# Side-chain chemistry of a minibinder against a DUF5615 protein

A binder at this site on the DUF5615 domain-containing protein from Phyllobacteriaceae must accommodate clustered carboxylates, loops with exposed backbone and a hydrophobic patch around a tryptophan. The structures examined here are computer models, and the binding effects drawn from them are predicted, not measured.

Target sequence: MRYLVDECLGHSIVRNLREAGHDVKWVGESSGGIPDEMVLAWSVDENRILLTQDFDFGELIFGRGYHAIGVVIIQIADFSGSWEEIAAATMKRLADLQQGFAGHLTVFGRDRVKSRSLPAL

Starting binder: NKLKEEVEKMSEEEIEKSEEGYELYKTYKEILDEFERLKKEGKLKANKAYSMLLELKKAGKKAARKYGIKAYYAYAKLFRKLNKKVSEFEEQ

Predicted starting complex, target first:
């Protein structure tokens, strides 16, 4: 998969995605931070699924009409354990769900998954 | 980007004393103090550290809505400092 990872997701998640063979860009490596609108634009420009914990991306898409390839909101607060345990649980969920990410906003935590089709156009 | 570079050169004291950075810097210090306290007490959990990064991001977006892009660049600088501490803790 081609991913763009928001700055609020940790180094462990990015490392595990790259070790699994994914093509990953991380806003945290850019160090400057960029507005959410520019993160979405970057994801569209490079045809990447956006991974984040920030629900504000849902508002940008459904409330303000911004475009996305696909967005995944990971509810990190639902998880517990070490950095590696959270990363492993996240990787399992991503592997199980990834064929459905394009064209959708997908929200998952430890025990639940919700998916909603992105607006057309 | 001349404005981004100008803010990158600002000290934490200059951010704290600025109109656009004052409330943001206060939030940053509260988060950092709690991070260091929990770490020292052996109580800092990974999911809490993720939540602290998101909390600072929300404060940065709020400051940017009120004071514009200069506040966002100040947030970005403070976010890098916190994120570096989180990454260092993650590696332990």
């Amino acid at each position: 998969m081609r991913y763009l990872v928001d700055e609020c997701l940790g180094h462990s998640i990015v490392r595990n995605l790259r070790e699994a063979g994914h093509d990953v860009k991380w806003v945290g490596e850019s160090s400057g931070g960029i507005p959410d609108e520019m993160v979405l634009a970057w994801s569209v420009d490079e045809n990447r699924i956006l991974l984040t914990q920030d629900f504000d991306f849902g508002e940008l898409i459904f409330g303000r009409g911004y475009h996305a390839i696909g967005v995944v909101i990971i509810q990190i607060a639902d998880f517990s354990g070490s950095w590696e345990e959270i990363a492993a649980a996240t990787m399992k969920r991503l592997a199980d769900l990834q064929q459905g990410f394009a064209g959708h906003l997908t929200v998952f935590g430890r025990d639940r998954v919700k998916s909603r089709s992105l607006p057309a156009l | 980007n001349k404005l981004k570079e100008e803010v990158e050169k600002m000290s934490e004291e200059e951010i704290e004393k600025s109109e656009e950075g004052y409330e943001l810097y206060k939030t940053y210090k509260e988060i950092l103090d709690e991070f260091e306290r929990l770490k020292k007490e052996g109580k800092l959990k990974a999911n809490k550290a993720y939540s602290m990064l998101l909390e600072l991001k929300k404060a940065g977006k709020k400051a940017a809505r009120k004071y514009g892009i200069k506040a966002y660049y100040a947030y970005a600088k403070l976010f890098r400092k916190l994120n570096k501490k989180v990454s260092e803790f993650e590696e332990q």

The 92-residue binder docks through its fourth and fifth helices. From helix 4, Lys57 and Lys61 pair with the target's acids, while Ala46, Ala49 and Tyr50 meet target Trp83. Helix 5 runs from the target's Ser31–Pro35 loop past Glu7 to His11, Ser12 and Trp83. Each mutant is built on, and compared with, the best design so far, called the working design.

## The Glu7 loop and its surroundings

Once N83R is made, the predicted interaction with the target is strengthened. On helix 5, Asn83 only grazes target Trp26, whereas arginine hydrogen-bonds to the backbone of target Glu7 and Leu9. Its reach and hydrogen-bond donors probably suit this loop, even though binder Lys57 loses its salt bridge to Glu7. This mutant becomes the working design.

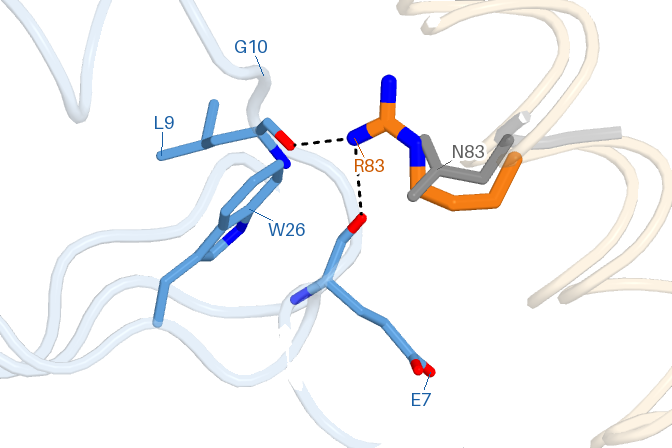
N83R beside target Glu7, Leu9, Gly10 and Trp26, with the old side chain gray, the new one orange and target residues blue. These views use one predicted model apiece and draw its polar contacts as dashes; the discussion ignores those that don't recur across predictions.

Following Y50K/Y72D/E90I/E91T, the binder is expected to bind far less tightly. Lys50 trades the ring's packing against target Leu9 and Gly10 for a backbone hydrogen bond, and Asp72 largely leaves the target's Gly33–Pro35 stretch. Ile90 cannot reproduce glutamate's hydrogen bonds to target His11 and Ser12, and Thr91 leaves His11. The cost cannot be assigned to any one replacement.

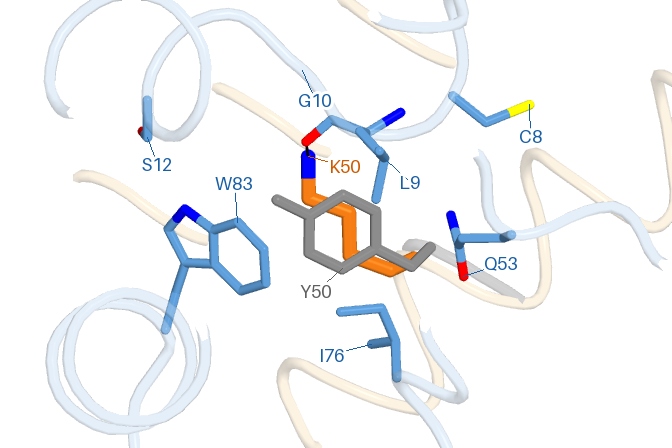
Y50K among target Leu9, Gly10, Ile76 and Trp83.

For N47E/K57Y/Y72V/F89L, the predicted result is much poorer binding. Tyr57 offers only neutral hydrogen bonds and packing where lysine formed salt bridges with target Asp6, Asp36 and Asp54. Glu47 loses the backbone bond to target Phe79, Val72 retains only target Gly33, and Leu89 still meets target Trp83. Removing a positive charge from among acids is a plausible contributor.

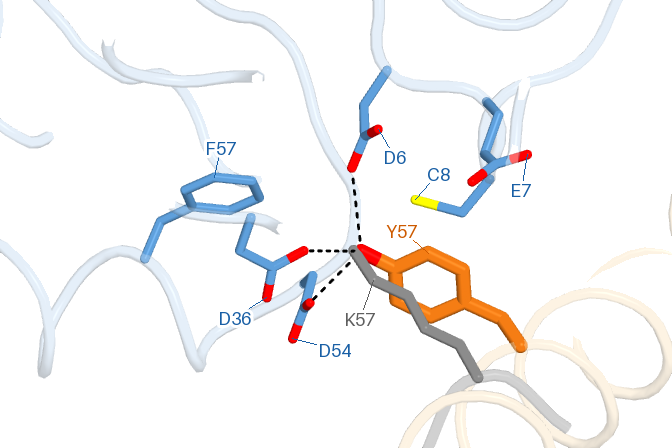
K57Y beside target Asp6, Glu7, Asp36 and Asp54.

Owing to R83W, the modelled interaction is undermined. The indole lies against target His11 and Trp26 but gives up arginine's bonds to the Glu7 and Leu9 backbone. Aromatic contact seems an inadequate substitute.

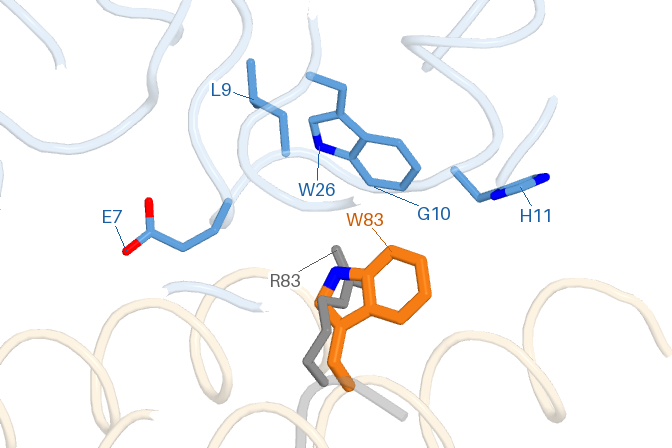
R83W near target Glu7, Leu9, His11 and Trp26.

With E16R, predicted affinity stays about where it was. Neither residue at this helix 2 position holds a lasting target contact, which may explain why the charge reversal matters little. The working design keeps Glu16.

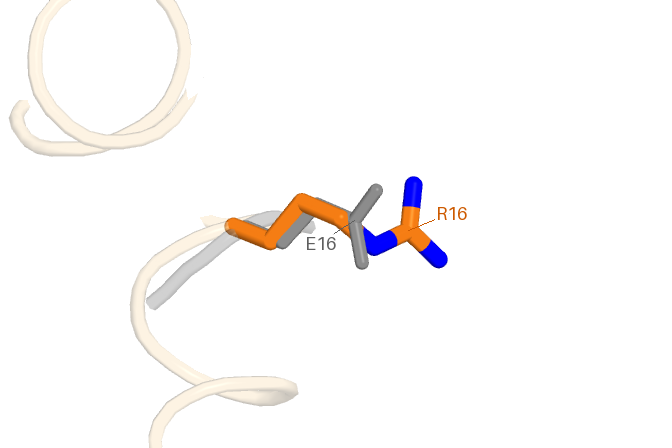
E16R, with no target residue close enough to be drawn.

Once L53Q/A76L/R83Y/S87Y is made, the computed interaction is severely weakened. Gln53 withdraws from target Cys8, while Leu76 settles against target Gly33. Tyr83 and Tyr87 lean on target Trp26 and His11, respectively, in place of hydrogen bonds to the Glu7 loop and His11. This exchange of polar bonds for bulk resembles R83W, although the replacements cannot be separated.

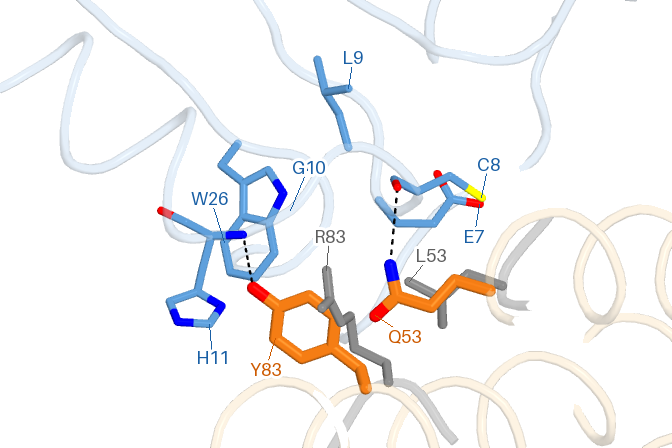
R83Y and L53Q with target Glu7, Cys8, Leu9 and Trp26.

## The hydrophobic patch and the acidic cluster

Following A46S/Y50H/Y72F/S87G, the binder should bind much less tightly, according to the prediction. Ser46 stays against target Trp83, and His50 keeps target Ile76 and Trp83 but not Leu9 or Gly10. Phe72 preserves the ring's packing without its hydrogen bond to the target Ile34 backbone, and Gly87 drops the bond to target His11. Several modest losses may be adding up.

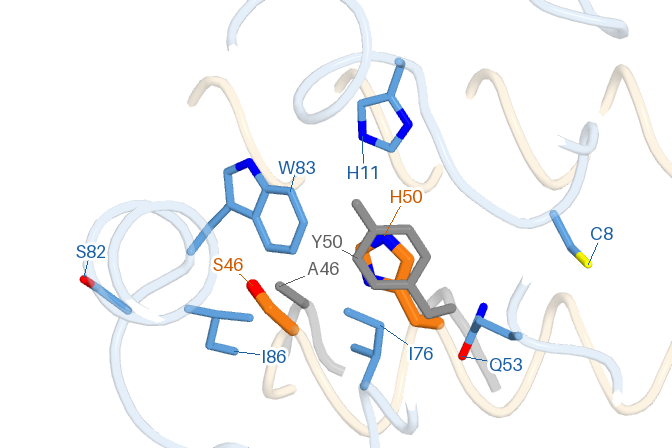
Y50H and A46S around target Ile76, Trp83 and Ile86.

For E23L/K26I/A46G/L54G, the forecast is poorer binding. Positions 23 and 26, on helix 3, remain outside the interface. Gly46 loosens the contact with target Trp83, and Gly54 largely abandons leucine's packing against target Gln53 and Asp54. The glycines may both thin the interface and destabilize helix 4.

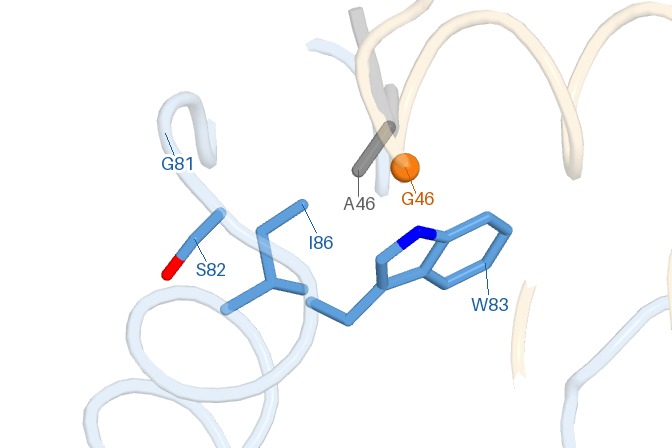
A46G beside target Gly81, Ser82, Trp83 and Ile86.

Owing to K57R/K61R/F79K/E91N, the predicted interaction is badly undermined. The binder shifts on the target: Arg57 moves to target Phe55 and Asp56, Arg61 disengages, and Asn91 only skims target His11 and Trp26. Lys79 leaves the phenylalanine's place against target Glu7 and Cys8 and takes over Lys61's acidic partners. Positive charge alone appears insufficient; its placement probably matters too.

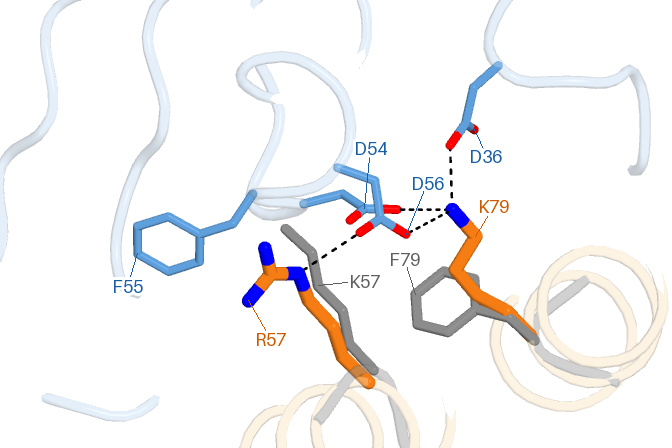
K57R and F79K near target Asp36, Asp54, Phe55 and Asp56, with the old binder laid onto the new pose.

With L53Q/R80H/F89K/E90I, predicted affinity falls steeply. Gln53 still meets target Cys8, but His80 loses the backbone bond to target Ser31, and Lys89 leaves target Trp83. Ile90 again sacrifices the hydrogen bonds to target His11 and Ser12. That recurrence suggests a role for Glu90 without isolating it.

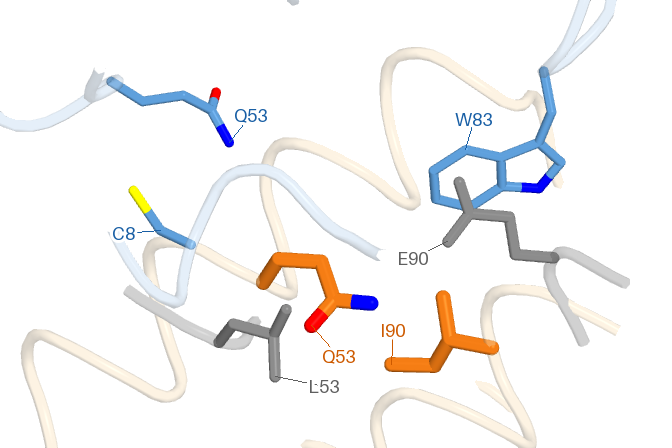
E90I and L53Q with target Cys8, Gln53 and Trp83, the old binder laid onto the new pose.

## The His11 edge and the approaches to Trp83

Once F79S/S87H/F89Y/E91L is made, the modelled interaction is strengthened. His87 rests against target His11, where serine formed a hydrogen bond. Ser79 and Leu91 give up their predecessors' contacts with target Glu7/Cys8 and His11, respectively, and Tyr89 only brushes target Trp83. Binder Tyr50 gains target Ser12 and Ile13, while Arg83 loses its backbone bonds. These contacts do not readily explain the gain. All four replacements enter the working design.

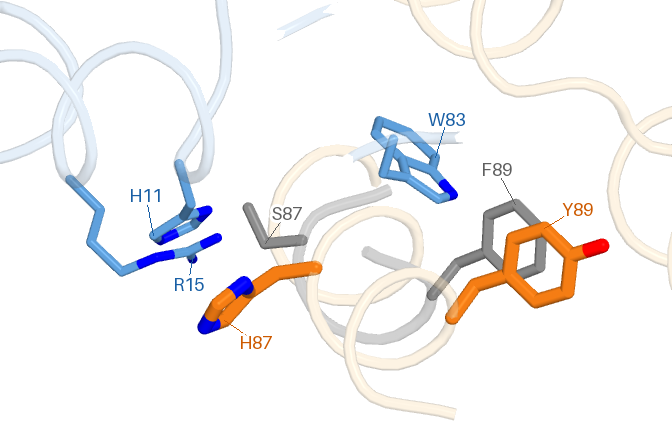
S87H and F89Y beside target His11, Arg15 and Trp83.

Following Y89H, the binder is expected to bind about as tightly as the working design. Either ring makes only glancing contact with target Trp83, so little seems to depend on the choice. Tyr89 is retained.

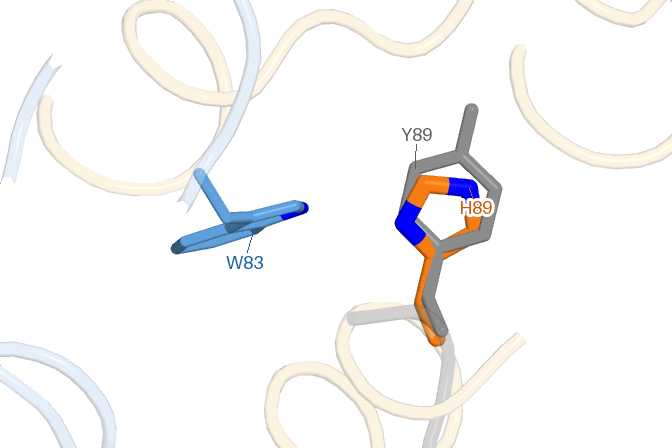
Y89H next to target Trp83.

For E19I/Y50Q, the predicted result is improved binding. Position 19 lies in a binder loop and engages the target in neither form. Gln50 keeps target Ile76, Trp83 and the backbone bond to Gln53, while releasing Leu9, Ser12 and Ile13. Binder Asn47 gains packing against target Phe79, and binder Leu54 and Lys57 against Cys8. Helix 4 may seat better, though neither replacement is tested alone. Both are carried forward.

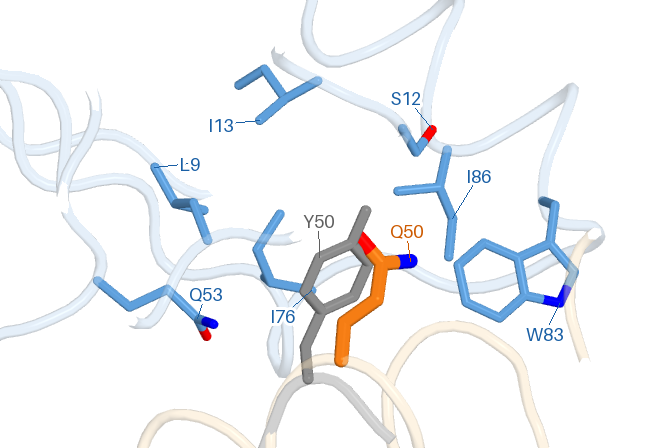
Y50Q among target Leu9, Ser12, Gln53, Ile76 and Trp83.

Owing to A76N/R83Y, the computed interaction is greatly weakened. Asn76 bonds to the target Gly33 backbone, where alanine rested against Gly32. In this working design Arg83 again bonds to the target Glu7 backbone and also meets Trp26; tyrosine merely lies against Glu7. The result fits a preference for arginine at 83, but crowding at 76 could contribute.

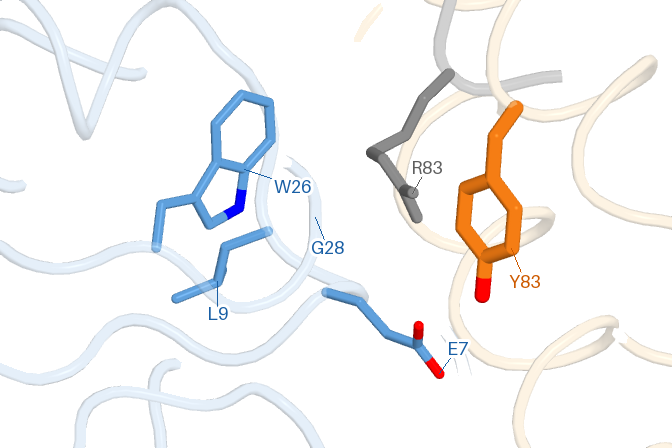
R83Y near target Glu7, Leu9, Trp26 and Gly28.

With A49G, predicted affinity falls. Removing the methyl group ends this position's contact with target Trp83, and binder Val86 and Tyr89 lose theirs too. The alanine probably helps hold a shared hydrophobic seat for the indole.

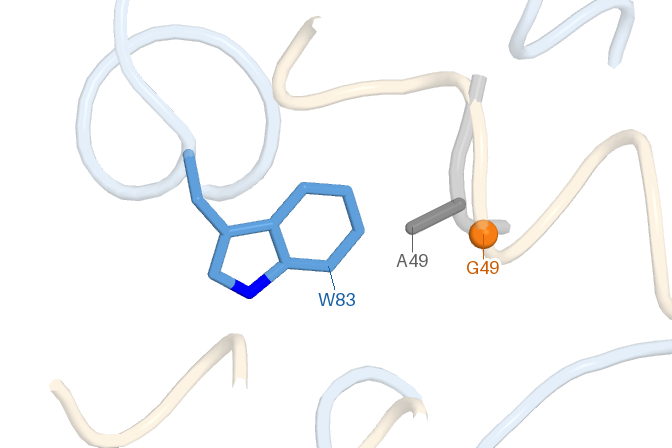
A49G beside target Trp83.

Once L54I/S79T/R83Q/E90M is made, the predicted interaction is drastically undermined. The mutant cannot be placed reliably on the target, so its contacts are unknown. Ser79 contributed little, but Leu54 met target Cys8, Gln53 and Asp54, Arg83 bonded to target Glu7, and Glu90 engaged target Ser12, Arg15 and Trp83. Disturbing these together may leave too little to fix the orientation.

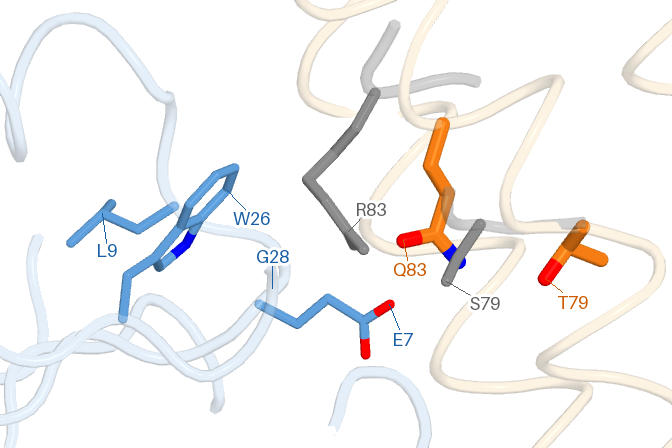
R83Q and S79T with target Glu7, Leu9, Trp26 and Gly28.

Following A46M, the binder is expected to bind far less tightly. Alanine meets only target Trp83, while methionine also reaches Ser12, Ile13, Ile86 and Ala87. However, binder Gln50 loses Trp83, and binder Asn47 loses its backbone bond to target Ala77 and its packing against Phe79. The larger side chain apparently displaces its neighbours.

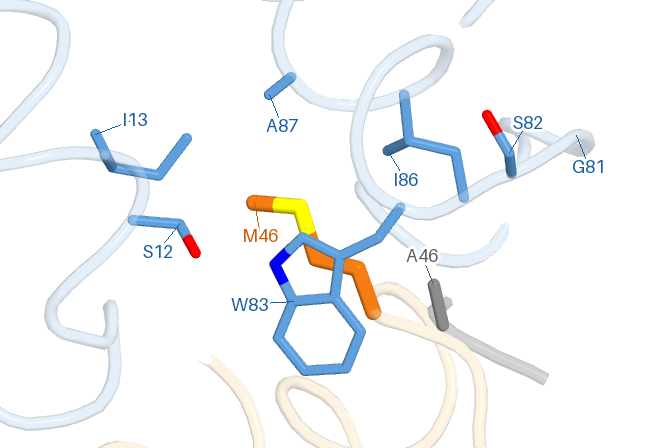
A46M among target Ser12, Ile13, Trp83, Ile86 and Ala87.

For N47I, the forecast is much poorer binding. Isoleucine keeps target Ile76 but loses the packing against Phe79 and cannot replace the amide's hydrogen bonds to the Ala77 and Phe79 backbone. Despite the hydrophobic side chains nearby, this loop seems to need a polar partner.

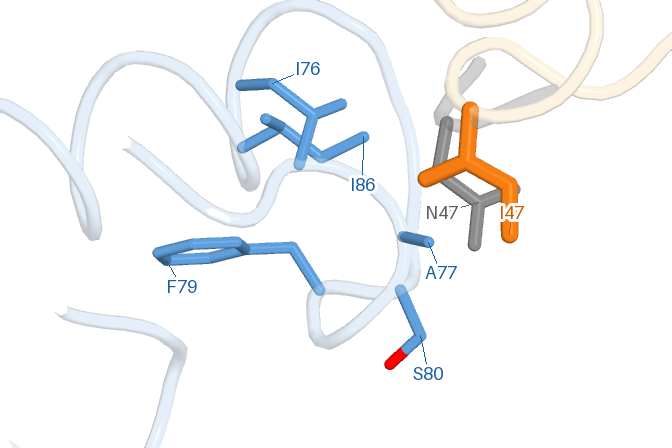
N47I beside target Ile76, Ala77 and Phe79.

## What the target asks of a binder

The best design overall combines N83R, F79S/S87H/F89Y/E91L and E19I/Y50Q. It is predicted to bind far better than the start, with a confidently modelled interface.

Final binder: NKLKEEVEKMSEEEIEKSIEGYELYKTYKEILDEFERLKKEGKLKANKAQSMLLELKKAGKKAARKYGIKAYYAYAKLSRKLRKKVHEYELQ

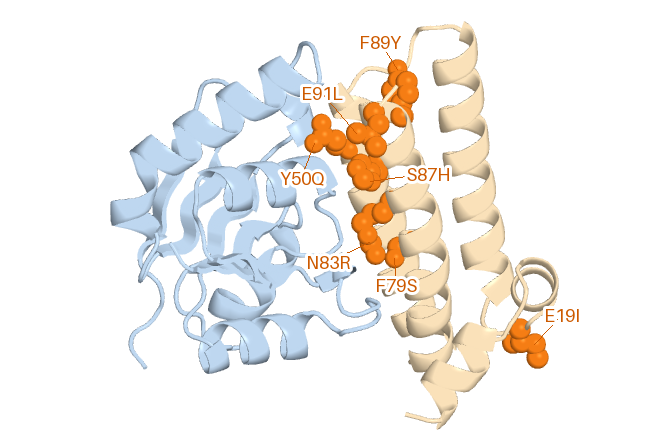
The final complex, with the target pale blue, the binder pale orange and side chains that differ from the start as orange spheres.

Single replacements give the firmest guidance. The predictions favor alanines at binder positions 46 and 49 against target Trp83, asparagine at 47 for the target's Ala77–Phe79 backbone, and arginine at 83 for its Glu7 loop. They disfavor methionine at 46, isoleucine at 47, glycine at 49 and tryptophan at 83.

Combined replacements suggest, less securely, keeping binder Lys57 and Lys61 facing target Asp6, Asp36, Asp54 and Asp56, Leu53 and Leu54 against target Cys8, and Glu90 beside target Ser12 and Arg15. Binder Gln50 and His87 belong to favored combinations, while position 89 accepts tyrosine or histidine. Overall, the predictions favor compact packing around the target's tryptophan, hydrogen-bonding side chains for its exposed backbone and well-placed lysines for its acids, and they warn against trading those polar bonds for hydrophobic bulk.